# Notebook: edits to a minibinder for an Hpt domain

Target, an Hpt domain-containing protein from Aminicella lysinilytica: MKDDLMKTLKDAGFDTEGTLERFGGSEEMYEEFLGTFLKDKTFETIKPAFDKNDKEEALNTTHTLKGVSGNLGMTRLYKACCNTVELIRANEFEKARDSYGELEAAYEETCNLIK

Starting binder, an 88-residue minibinder: SEERREKKEEIQELFDYMKELLERIIKRAEKDGNEESRIKVSEAKWWFRMGEAIKKFARERRVSLDEYDKIIKVLKYLIDELEDLLED

Predicted complex (target, then binder):
């Protein structure tokens, strides 16, 4: 268990206060859920959906990651997902595809902070 | 103790209810067959995986009575999220 993980996440912009409140104030449960996130395969399905021009799958996978990241207070990743979802729903699929770079960067940063 | 046993039983009952809700969401999505239903299933599976993580957390360590109460609160929150998916 990393010393001061909550401070690290808060300094990186995570909504640790709101997230801990949802989890009854338990840092240990929050850490357990972060571990569950690291095993989640949703992110790995997003780029293939874009590569196949599968708008419905791109929306499904990105929207799922949006919900997950919002639940865990992952502010940068959540905002990146929100932007991509909004673009898909506005029928701006090429712009949504172009937004993948930020989504990937946010995901990688998030994972590196938790590891 | 009897109090600890009662809280463990409540946790199991809440988790079983989460499983029932997930199964209902999946069954509805199979009937509806649309994109919105597929998103709801994906979200429900995430809520359920969180429930699984909580059960593992409680099983693998000695949890205080206060910690059991926190677990129950989180399970009820997850149930609310699952129920919302069925209402939409």
């Amino acid at each position: 268990m990393k010393d001061d993980l909550m401070k690290t996440l808060k300094d990186a912009g995570f909504d640790t206060e709101g997230t801990l409140e949802r989890f009854g104030g338990s840092e240990e449960m929050y850490e357990e859920f972060l571990g569950t996130f690291l095993k989640d395969k949703t992110f790995e399905t997003i780029k293939p959906a874009f590569d196949k021009n599968d708008k419905e799958e791109a929306l499904n996978t990105t929207h799922t990651l949006k919900g997950v990241s919002g639940n865990l207070g992952m502010t940068r990743l959540y905002k990146a997902c929100c932007n991509t979802v909004e673009l898909i729903r506005a029928n701006e699929f090429e712009k949504a595809r172009d937004s993948y770079g930020e989504l990937e960067a946010a995901y990688e940063e998030t994972c590196n902070l938790i590891k | 103790s009897e109090e600890r046993r009662e809280k463990k039983e409540e946790i199991q009952e809440l988790f079983d209810y989460m499983k029932e809700l997930l199964e209902r969401i999946i069954k509805r999505a199979e009937k509806d067959g649309n994109e919105e239903s597929r998103i709801k299933v994906s979200e429900a599976k995430w809520w359920f995986r969180m429930g699984e993580a909580i059960k593992k957390f409680a099983r693998e360590r000695r949890v205080s009575l206060d910690e059991y109460d926190k677990i129950i609160k989180v399970l009820k929150y997850l149930i609310d999220e699952l129920e919302d998916l069925l209402e939409d």

## The site

Every structure and binding outcome here is computed; nothing has been measured at the bench. Hpt domains typically relay phosphoryl groups in bacterial signalling through a histidine.

The binder meets the target mainly through its second and third helices. In the starting model, binder Val74, Met50, Ala53, Ile54 and Phe57 cover a greasy patch around target Phe23, Met29 and Phe33. Binder Trp46 sits over target Thr36, Phe37, Val68 and Leu72, while binder Trp47 lies against target Asn71. Further along helix 2, binder Ile39 rests on target Leu59, Asn60 and His63, and binder Ser42 and Glu43 hydrogen-bond to Asn60 and His63. Charge matters at the rim: binder Arg49 pairs with target Asp40, but binder Glu35 sits near target Glu56, which is also negative.

Each design below is compared with the reference, the best design so far. At first, that is the starting binder.

## V74A

Val74, on binder helix 3, touches target Phe23, Met29 and Phe33. The edit trims it to Ala. With V74A, the hold of the binder on the target is predicted to loosen. Ala74 still reaches Phe23 and Met29 but loses Phe33, and small gains by binder Ile54 and Lys70 do not make up for it. The likely reason is size: Ala offers less greasy surface. The reference stays the starting binder.

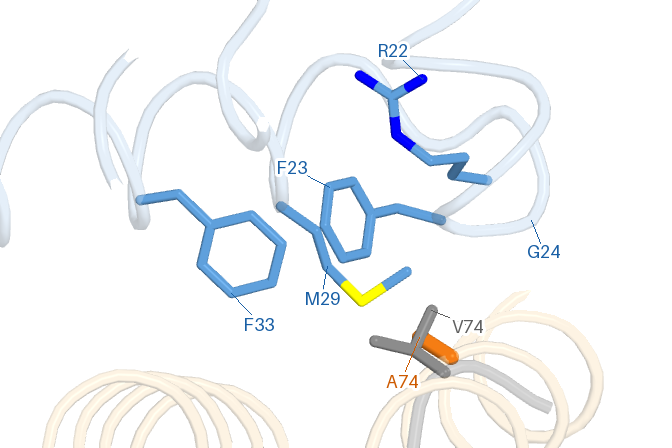
Close-up of V74A with target Phe23, Met29 and Phe33, the old side chain in gray, the new one in orange and the target's residues in blue. Dashes in these pictures mark polar contacts in a single prediction; the discussion ignores those that don't recur across predictions.

## V74F

The same Val74, with the same three contacts, is now replaced by a large aromatic residue. Binding to the target under V74F is predicted to be badly impaired. The binder shifts in its modelled pose: Phe74 meets target Arg22, Phe23 and Asn71 and leaves Met29 and Phe33. Binder Ser42 also loses both its hydrogen bond to Asn60 and its contact with Thr64. Phe is probably too bulky for this spot. The starting binder remains the reference.

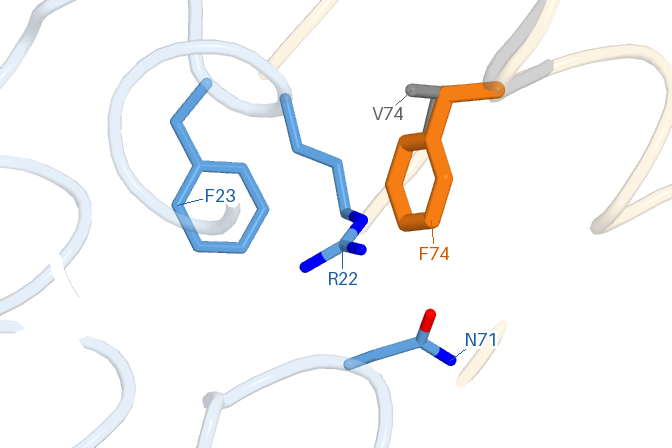
Close-up of V74F with target Arg22, Phe23 and Asn71, the old binder laid onto the new pose.

## V74I

Here Val74 becomes Ile, which is one carbon larger and equally greasy. Owing to V74I, the complex is predicted to strengthen. Ile74 keeps Phe23, Met29 and Phe33. Nearby, binder Ile54 gains Met29, Glu67 gains a hydrogen bond to target Ser26, and Lys70 gains contact with Ser26. A plausible reading is that the extra carbon fills the greasy patch better without forcing the binder to move. V74I is carried forward as the new reference.

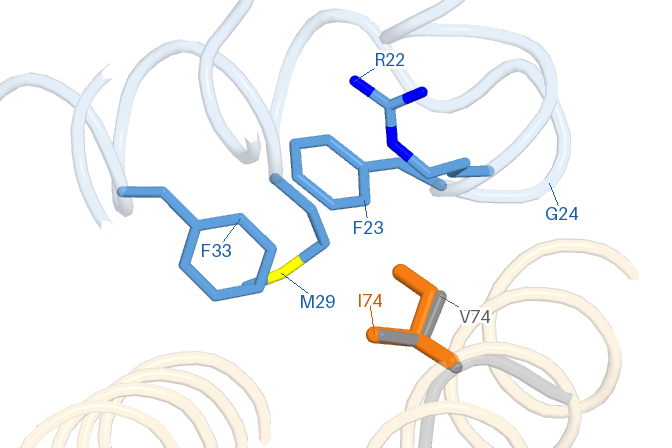
Close-up of V74I with target Phe23, Met29 and Phe33.

## W46L

Trp46, on binder helix 2, covers target Thr36, Phe37, Val68 and Leu72 in the reference and hydrogen-bonds to Asn71. Leu is greasy but smaller. With W46L, the hold of the binder on the target is predicted to loosen greatly. Leu46 keeps only Val68, and binder Met50 lets go of Phe23 and Asn71. Leu has neither the breadth of Trp nor a polar group for Asn71, which probably explains the loss. The V74I design stays the reference.

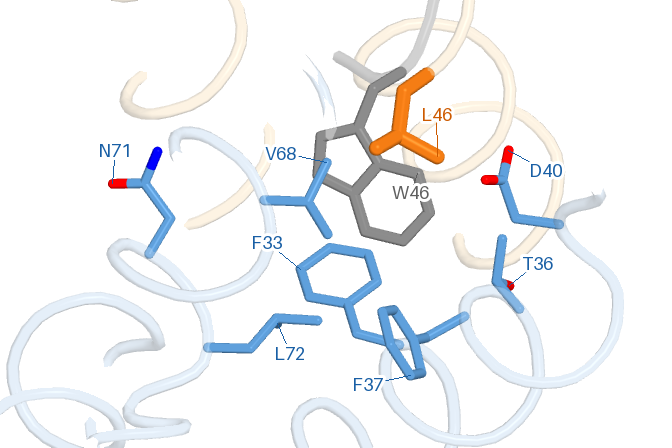
Close-up of W46L with target Thr36, Phe37, Val68, Asn71 and Leu72.

## W46F

Trp46 is edited again, this time to Phe, which keeps an aromatic ring; the contacts at stake are the same. Binding to the target under W46F is predicted to be badly impaired. Phe46 also keeps only Val68. Binder Glu43 loses its hydrogen bond to His63, and Met50 again leaves Phe23 and Asn71, while binder Tyr77 gains a hydrogen bond to Arg22. An aromatic ring alone seems not to be enough: Phe is smaller than Trp and cannot hydrogen-bond through its side chain. The reference is unchanged.

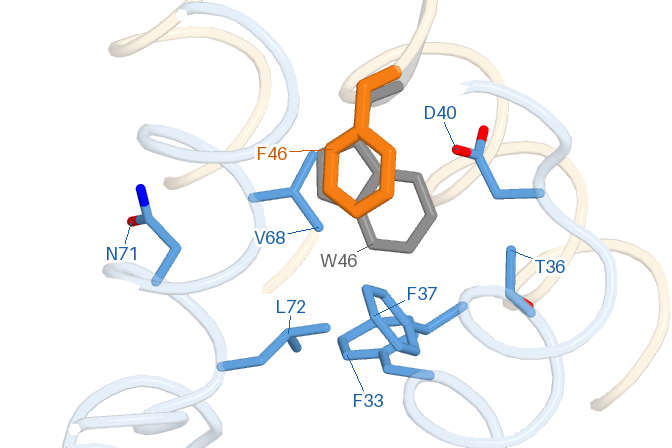
Close-up of W46F with target Thr36, Phe37, Val68, Asn71 and Leu72.

## K70Q

Lys70, on binder helix 3, lies against target Gly24 and Ser26 in a loop. Gln is shorter and carries no charge. Owing to K70Q, the complex is predicted to weaken. Gln70 stays by the loop, touching Ser26 and hydrogen-bonding to the backbone of Gly24. The losses are elsewhere: Arg61 to target Glu32, Glu67 to Ser26, and Ile71 to Met29. The contacts of residue 70 itself do not explain the result; the lost neighbouring contacts may contribute. The V74I design remains the reference.

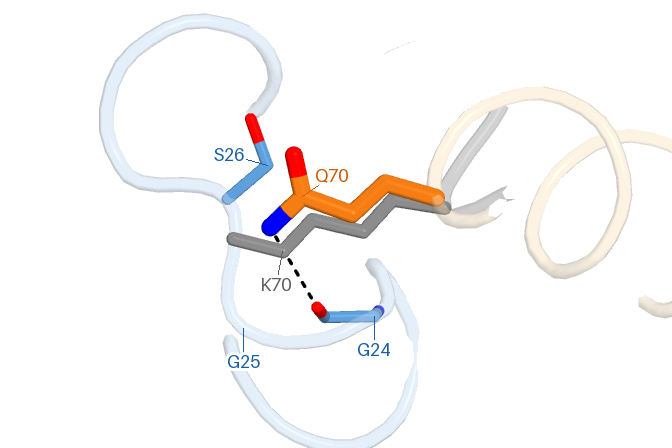
Close-up of K70Q with target Gly24, Gly25 and Ser26.

## I74L

Ile74, the residue introduced by V74I, touches target Phe23, Met29 and Phe33. Leu has the same number of carbons, branched at a different point. With I74L, the hold of the binder on the target is predicted to loosen greatly. Leu74 loses Met29, and the hydrogen bonds from Trp46 to Asn71 and from Glu67 to Ser26 disappear. Since Leu matches Ile in size and greasiness, the shape of the side chain is the likely difference. The reference keeps Ile74.

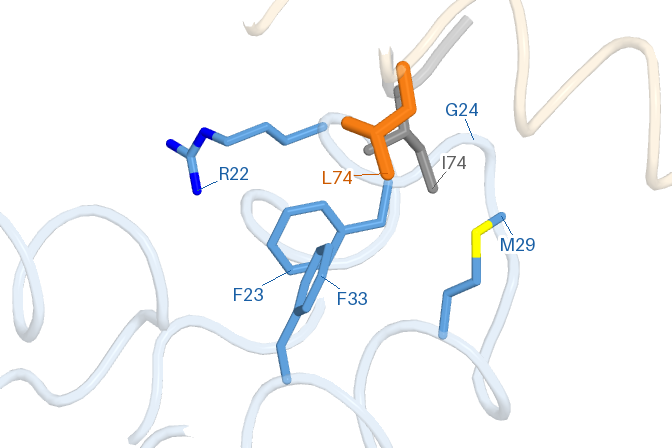
Close-up of I74L with target Phe23, Met29 and Phe33.

## I74M

Ile74 is next replaced by Met, which is greasy, unbranched and flexible. Binding to the target under I74M is predicted to be badly impaired. Met74 still touches Phe23, Met29 and Phe33, so its own contacts do not account for the drop. Around it, Trp46 loses its hydrogen bond to Asn71, Met50 leaves Asn71, and Arg61 loses its salt bridge with Glu32. A long, flexible chain may simply fit less neatly here than compact Ile. The reference stands.

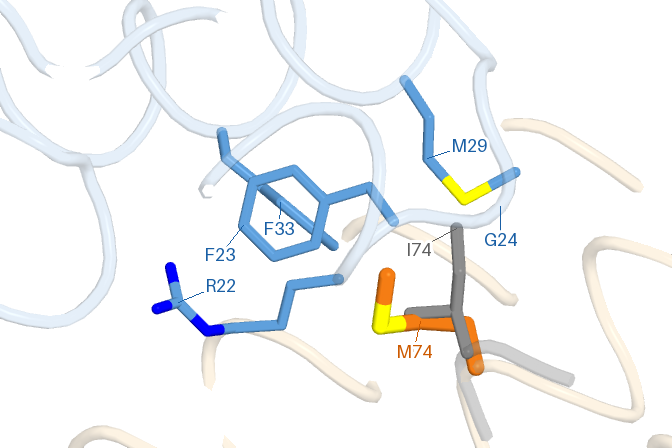
Close-up of I74M with target Phe23, Met29 and Phe33.

## E43D

Glu43, on binder helix 2, hydrogen-bonds to target His63. Asp carries the same charge on a side chain one carbon shorter. Owing to E43D, the complex is predicted to weaken greatly. Asp43 is left with only a marginal contact to His63, and the hydrogen bond is gone. As the charge is the same, reach is the probable cause. The V74I design stays the reference.

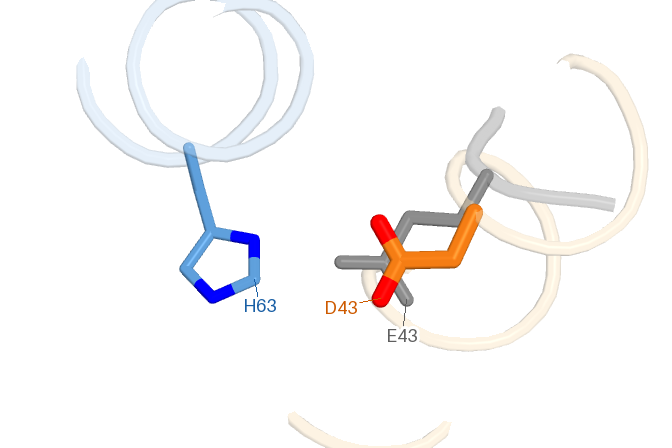
Close-up of E43D with target His63.

## W47N

Trp47, beside Trp46 on binder helix 2, lies against target Asn71. Asn is much smaller and polar. With W47N, the hold of the binder on the target is predicted to loosen greatly. Asn47 makes no lasting contact with the target, and binder Ile39 loses Leu59 and Asn60. The broad surface of Trp is probably what this position needs, and Asn cannot supply it. The reference does not change.

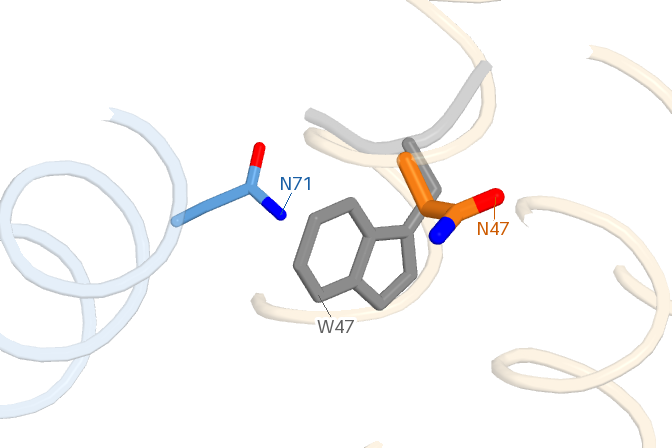
Close-up of W47N with target Asn71.

## I54F

Ile54, on binder helix 2, touches target Met29 and Phe33. Phe is greasy too, but larger and aromatic. Binding to the target under I54F is predicted to be badly impaired. Phe54 keeps both contacts, yet Trp46 loses Thr36 and its hydrogen bond to Asn71, and Met50 also leaves Asn71. The added bulk may crowd the packing, though the contacts alone do not prove it. The V74I design remains the reference.

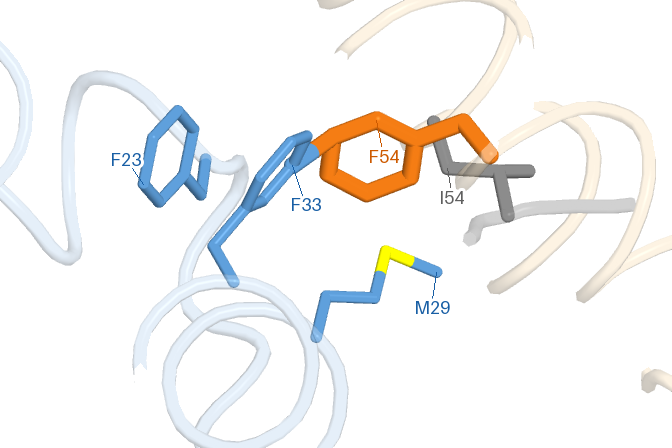
Close-up of I54F with target Phe23, Met29 and Phe33.

## I39N

Ile39, on binder helix 2, rests on target Leu59, Asn60 and His63. Asn swaps a greasy side chain for a polar one. Owing to I39N, the complex is predicted to weaken greatly. Asn39 only grazes those residues and Arg89. Ser42 loses Thr64, Glu43 loses its hydrogen bond to His63, and Trp46 loses Phe37. A polar side chain is likely a poor partner for Leu59. The reference is kept.

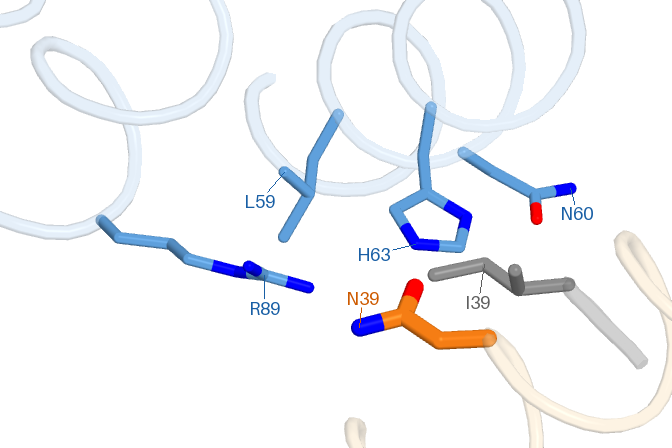
Close-up of I39N with target Leu59, Asn60, His63 and Arg89.

## E35V

Glu35, on binder helix 2, lies against target Glu56, with two negative charges close together. Val is neutral and greasy. With E35V, the hold of the binder on the target is predicted to tighten. Val35 touches both Glu56 and Leu59, and binder Glu36 gains a salt bridge with target Arg89. Removing the like charge while adding greasy contact with Leu59 is the likely benefit. E35V joins V74I, and the pair becomes the new reference.

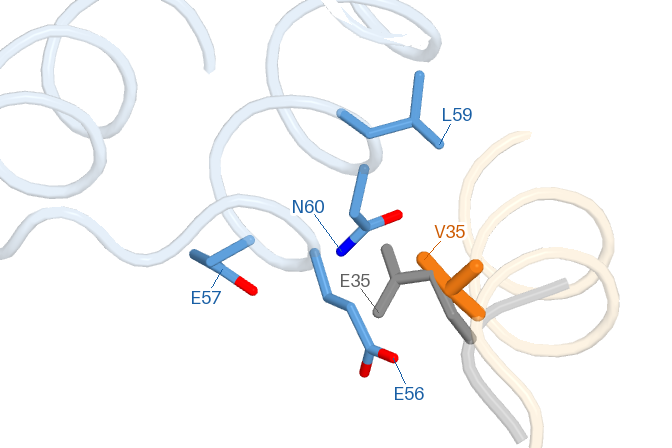
Close-up of E35V with target Glu56, Glu57, Leu59 and Asn60.

## R61H

Arg61, in the binder loop before helix 3, forms a salt bridge with target Glu32. His is shorter and usually mostly uncharged at neutral pH. Binding to the target under R61H is predicted to be preserved. His61 makes no lasting contact with the target, and binder Phe57 loses Glu28. The salt bridge therefore seems to add little in this model. With no gain, the E35V and V74I design stays the reference.

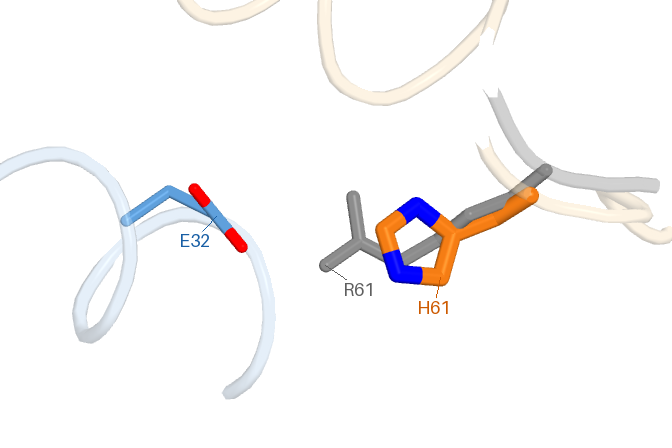
Close-up of R61H with target Glu32.

## W46F, with E35V in place

The swap of Trp46 for Phe is repeated in the new reference, where Trp46 again touches Thr36, Phe37, Val68 and Leu72 and hydrogen-bonds to Asn71. Owing to W46F, the complex is predicted to weaken greatly. This time Phe46 keeps all four greasy-side contacts and adds Asp40, but the hydrogen bond is lost. Met50 also leaves Asn71, and Ala53 leaves Phe33. The missing polar group of Trp is a likely part of the cause. The reference is unchanged.

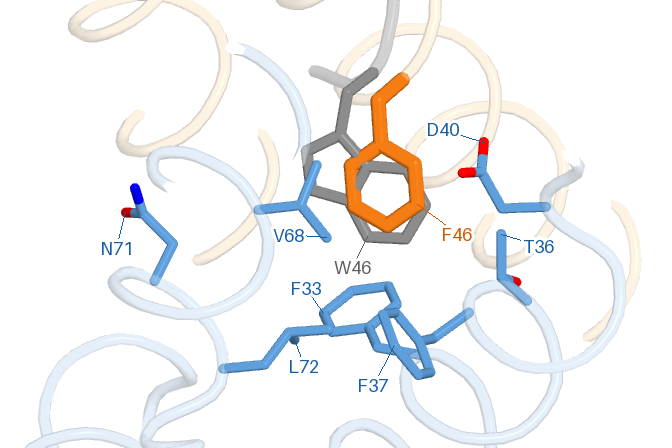
Close-up of W46F in the later reference with target Thr36, Phe37, Val68, Asn71 and Leu72.

## A44G

Ala44 is on binder helix 2 but has no lasting contact with the target. Gly removes its small side chain. With A44G, the hold of the binder on the target is predicted to be unchanged. Gly44 touches nothing on the target either, which fits a position that takes no direct part in the interface. The reference stays as it is.

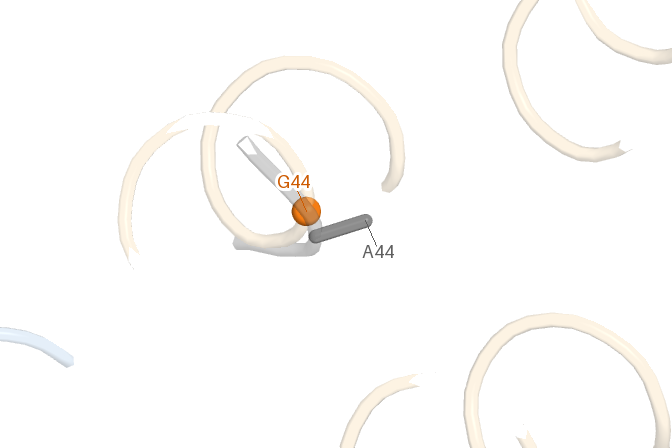
Close-up of A44G, where no target residue is close enough to be drawn.

## I71V

Ile71, on binder helix 3, touches target Met29. Val is one carbon smaller. Binding to the target under I71V is predicted to be impaired. Val71 still meets Met29, but Glu67 loses its hydrogen bond to Ser26, Lys70 trades Ser26 for Met29, and Lys73 leaves Gly24. The smaller side chain may support this end of the helix less well, although its own contact survives. The reference keeps Ile71.

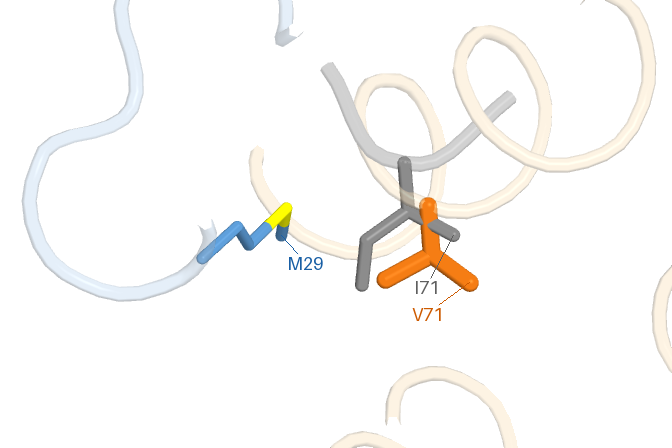
Close-up of I71V with target Met29.

## M50L

Met50, on binder helix 2, touches target Phe23, Phe33 and Asn71. Leu is also greasy, but shorter. Owing to M50L, the complex is predicted to stay about as strong as before. Leu50 keeps Phe33, gains Thr36, and gives up Phe23 and Asn71; Lys70 also leaves Gly24. Similar greasiness may let one residue stand in for the other. The reference is not replaced.

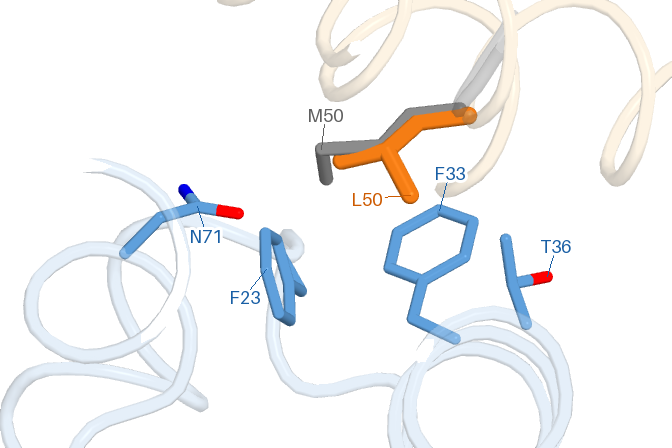
Close-up of M50L with target Phe23, Phe33, Thr36 and Asn71.

## The final design

The best design carries two edits, E35V and V74I, and is predicted to bind far better than the starting binder. Its modelled interface is confident, though whether it binds in reality is unknown.

Final binder: SEERREKKEEIQELFDYMKELLERIIKRAEKDGNVESRIKVSEAKWWFRMGEAIKKFARERRVSLDEYDKIIKILKYLIDELEDLLED

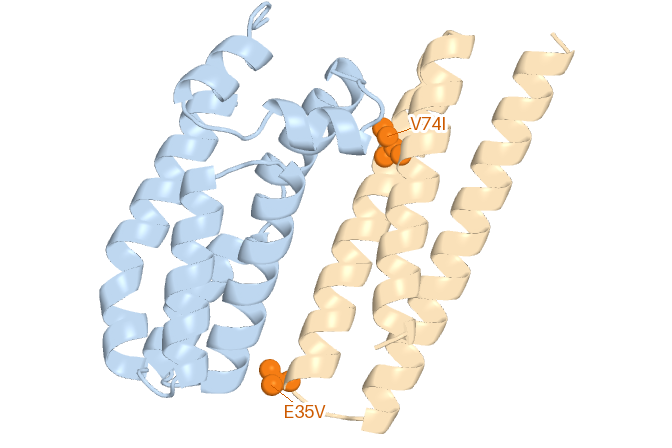
The whole final complex, target in pale blue and binder in pale orange, with the side chains that differ from the start as orange spheres.

## What this target wants from a binder

The predictions favor a greasy, well-shaped core with polar contacts placed around it. Against target Phe23, Met29 and Phe33, position 74 favors Ile. Val is weaker, Ala weaker still, and Phe, Leu and Met all fall well short of the best choice, so both size and shape appear to count. Ile is also preferred at 54 over bulkier Phe, and at 71 over smaller Val.

Position 46 favors Trp, which combines a broad surface with a hydrogen bond to target Asn71; Leu and Phe both cost much of the predicted binding. Position 47 also favors Trp over Asn. Near target Leu59, position 39 calls for a greasy side chain rather than Asn, and position 35 does better with Val than with a Glu facing target Glu56. Position 43 needs the full reach of Glu to hold His63.

Lys is preferred over Gln at 70, for reasons the contacts leave unclear. Positions 44, 50 and 61 tolerate the single swaps tried there, so they look like freer places to vary. Other contacts, such as those of Arg49, Phe57 and Tyr77, were never edited, and their importance remains open.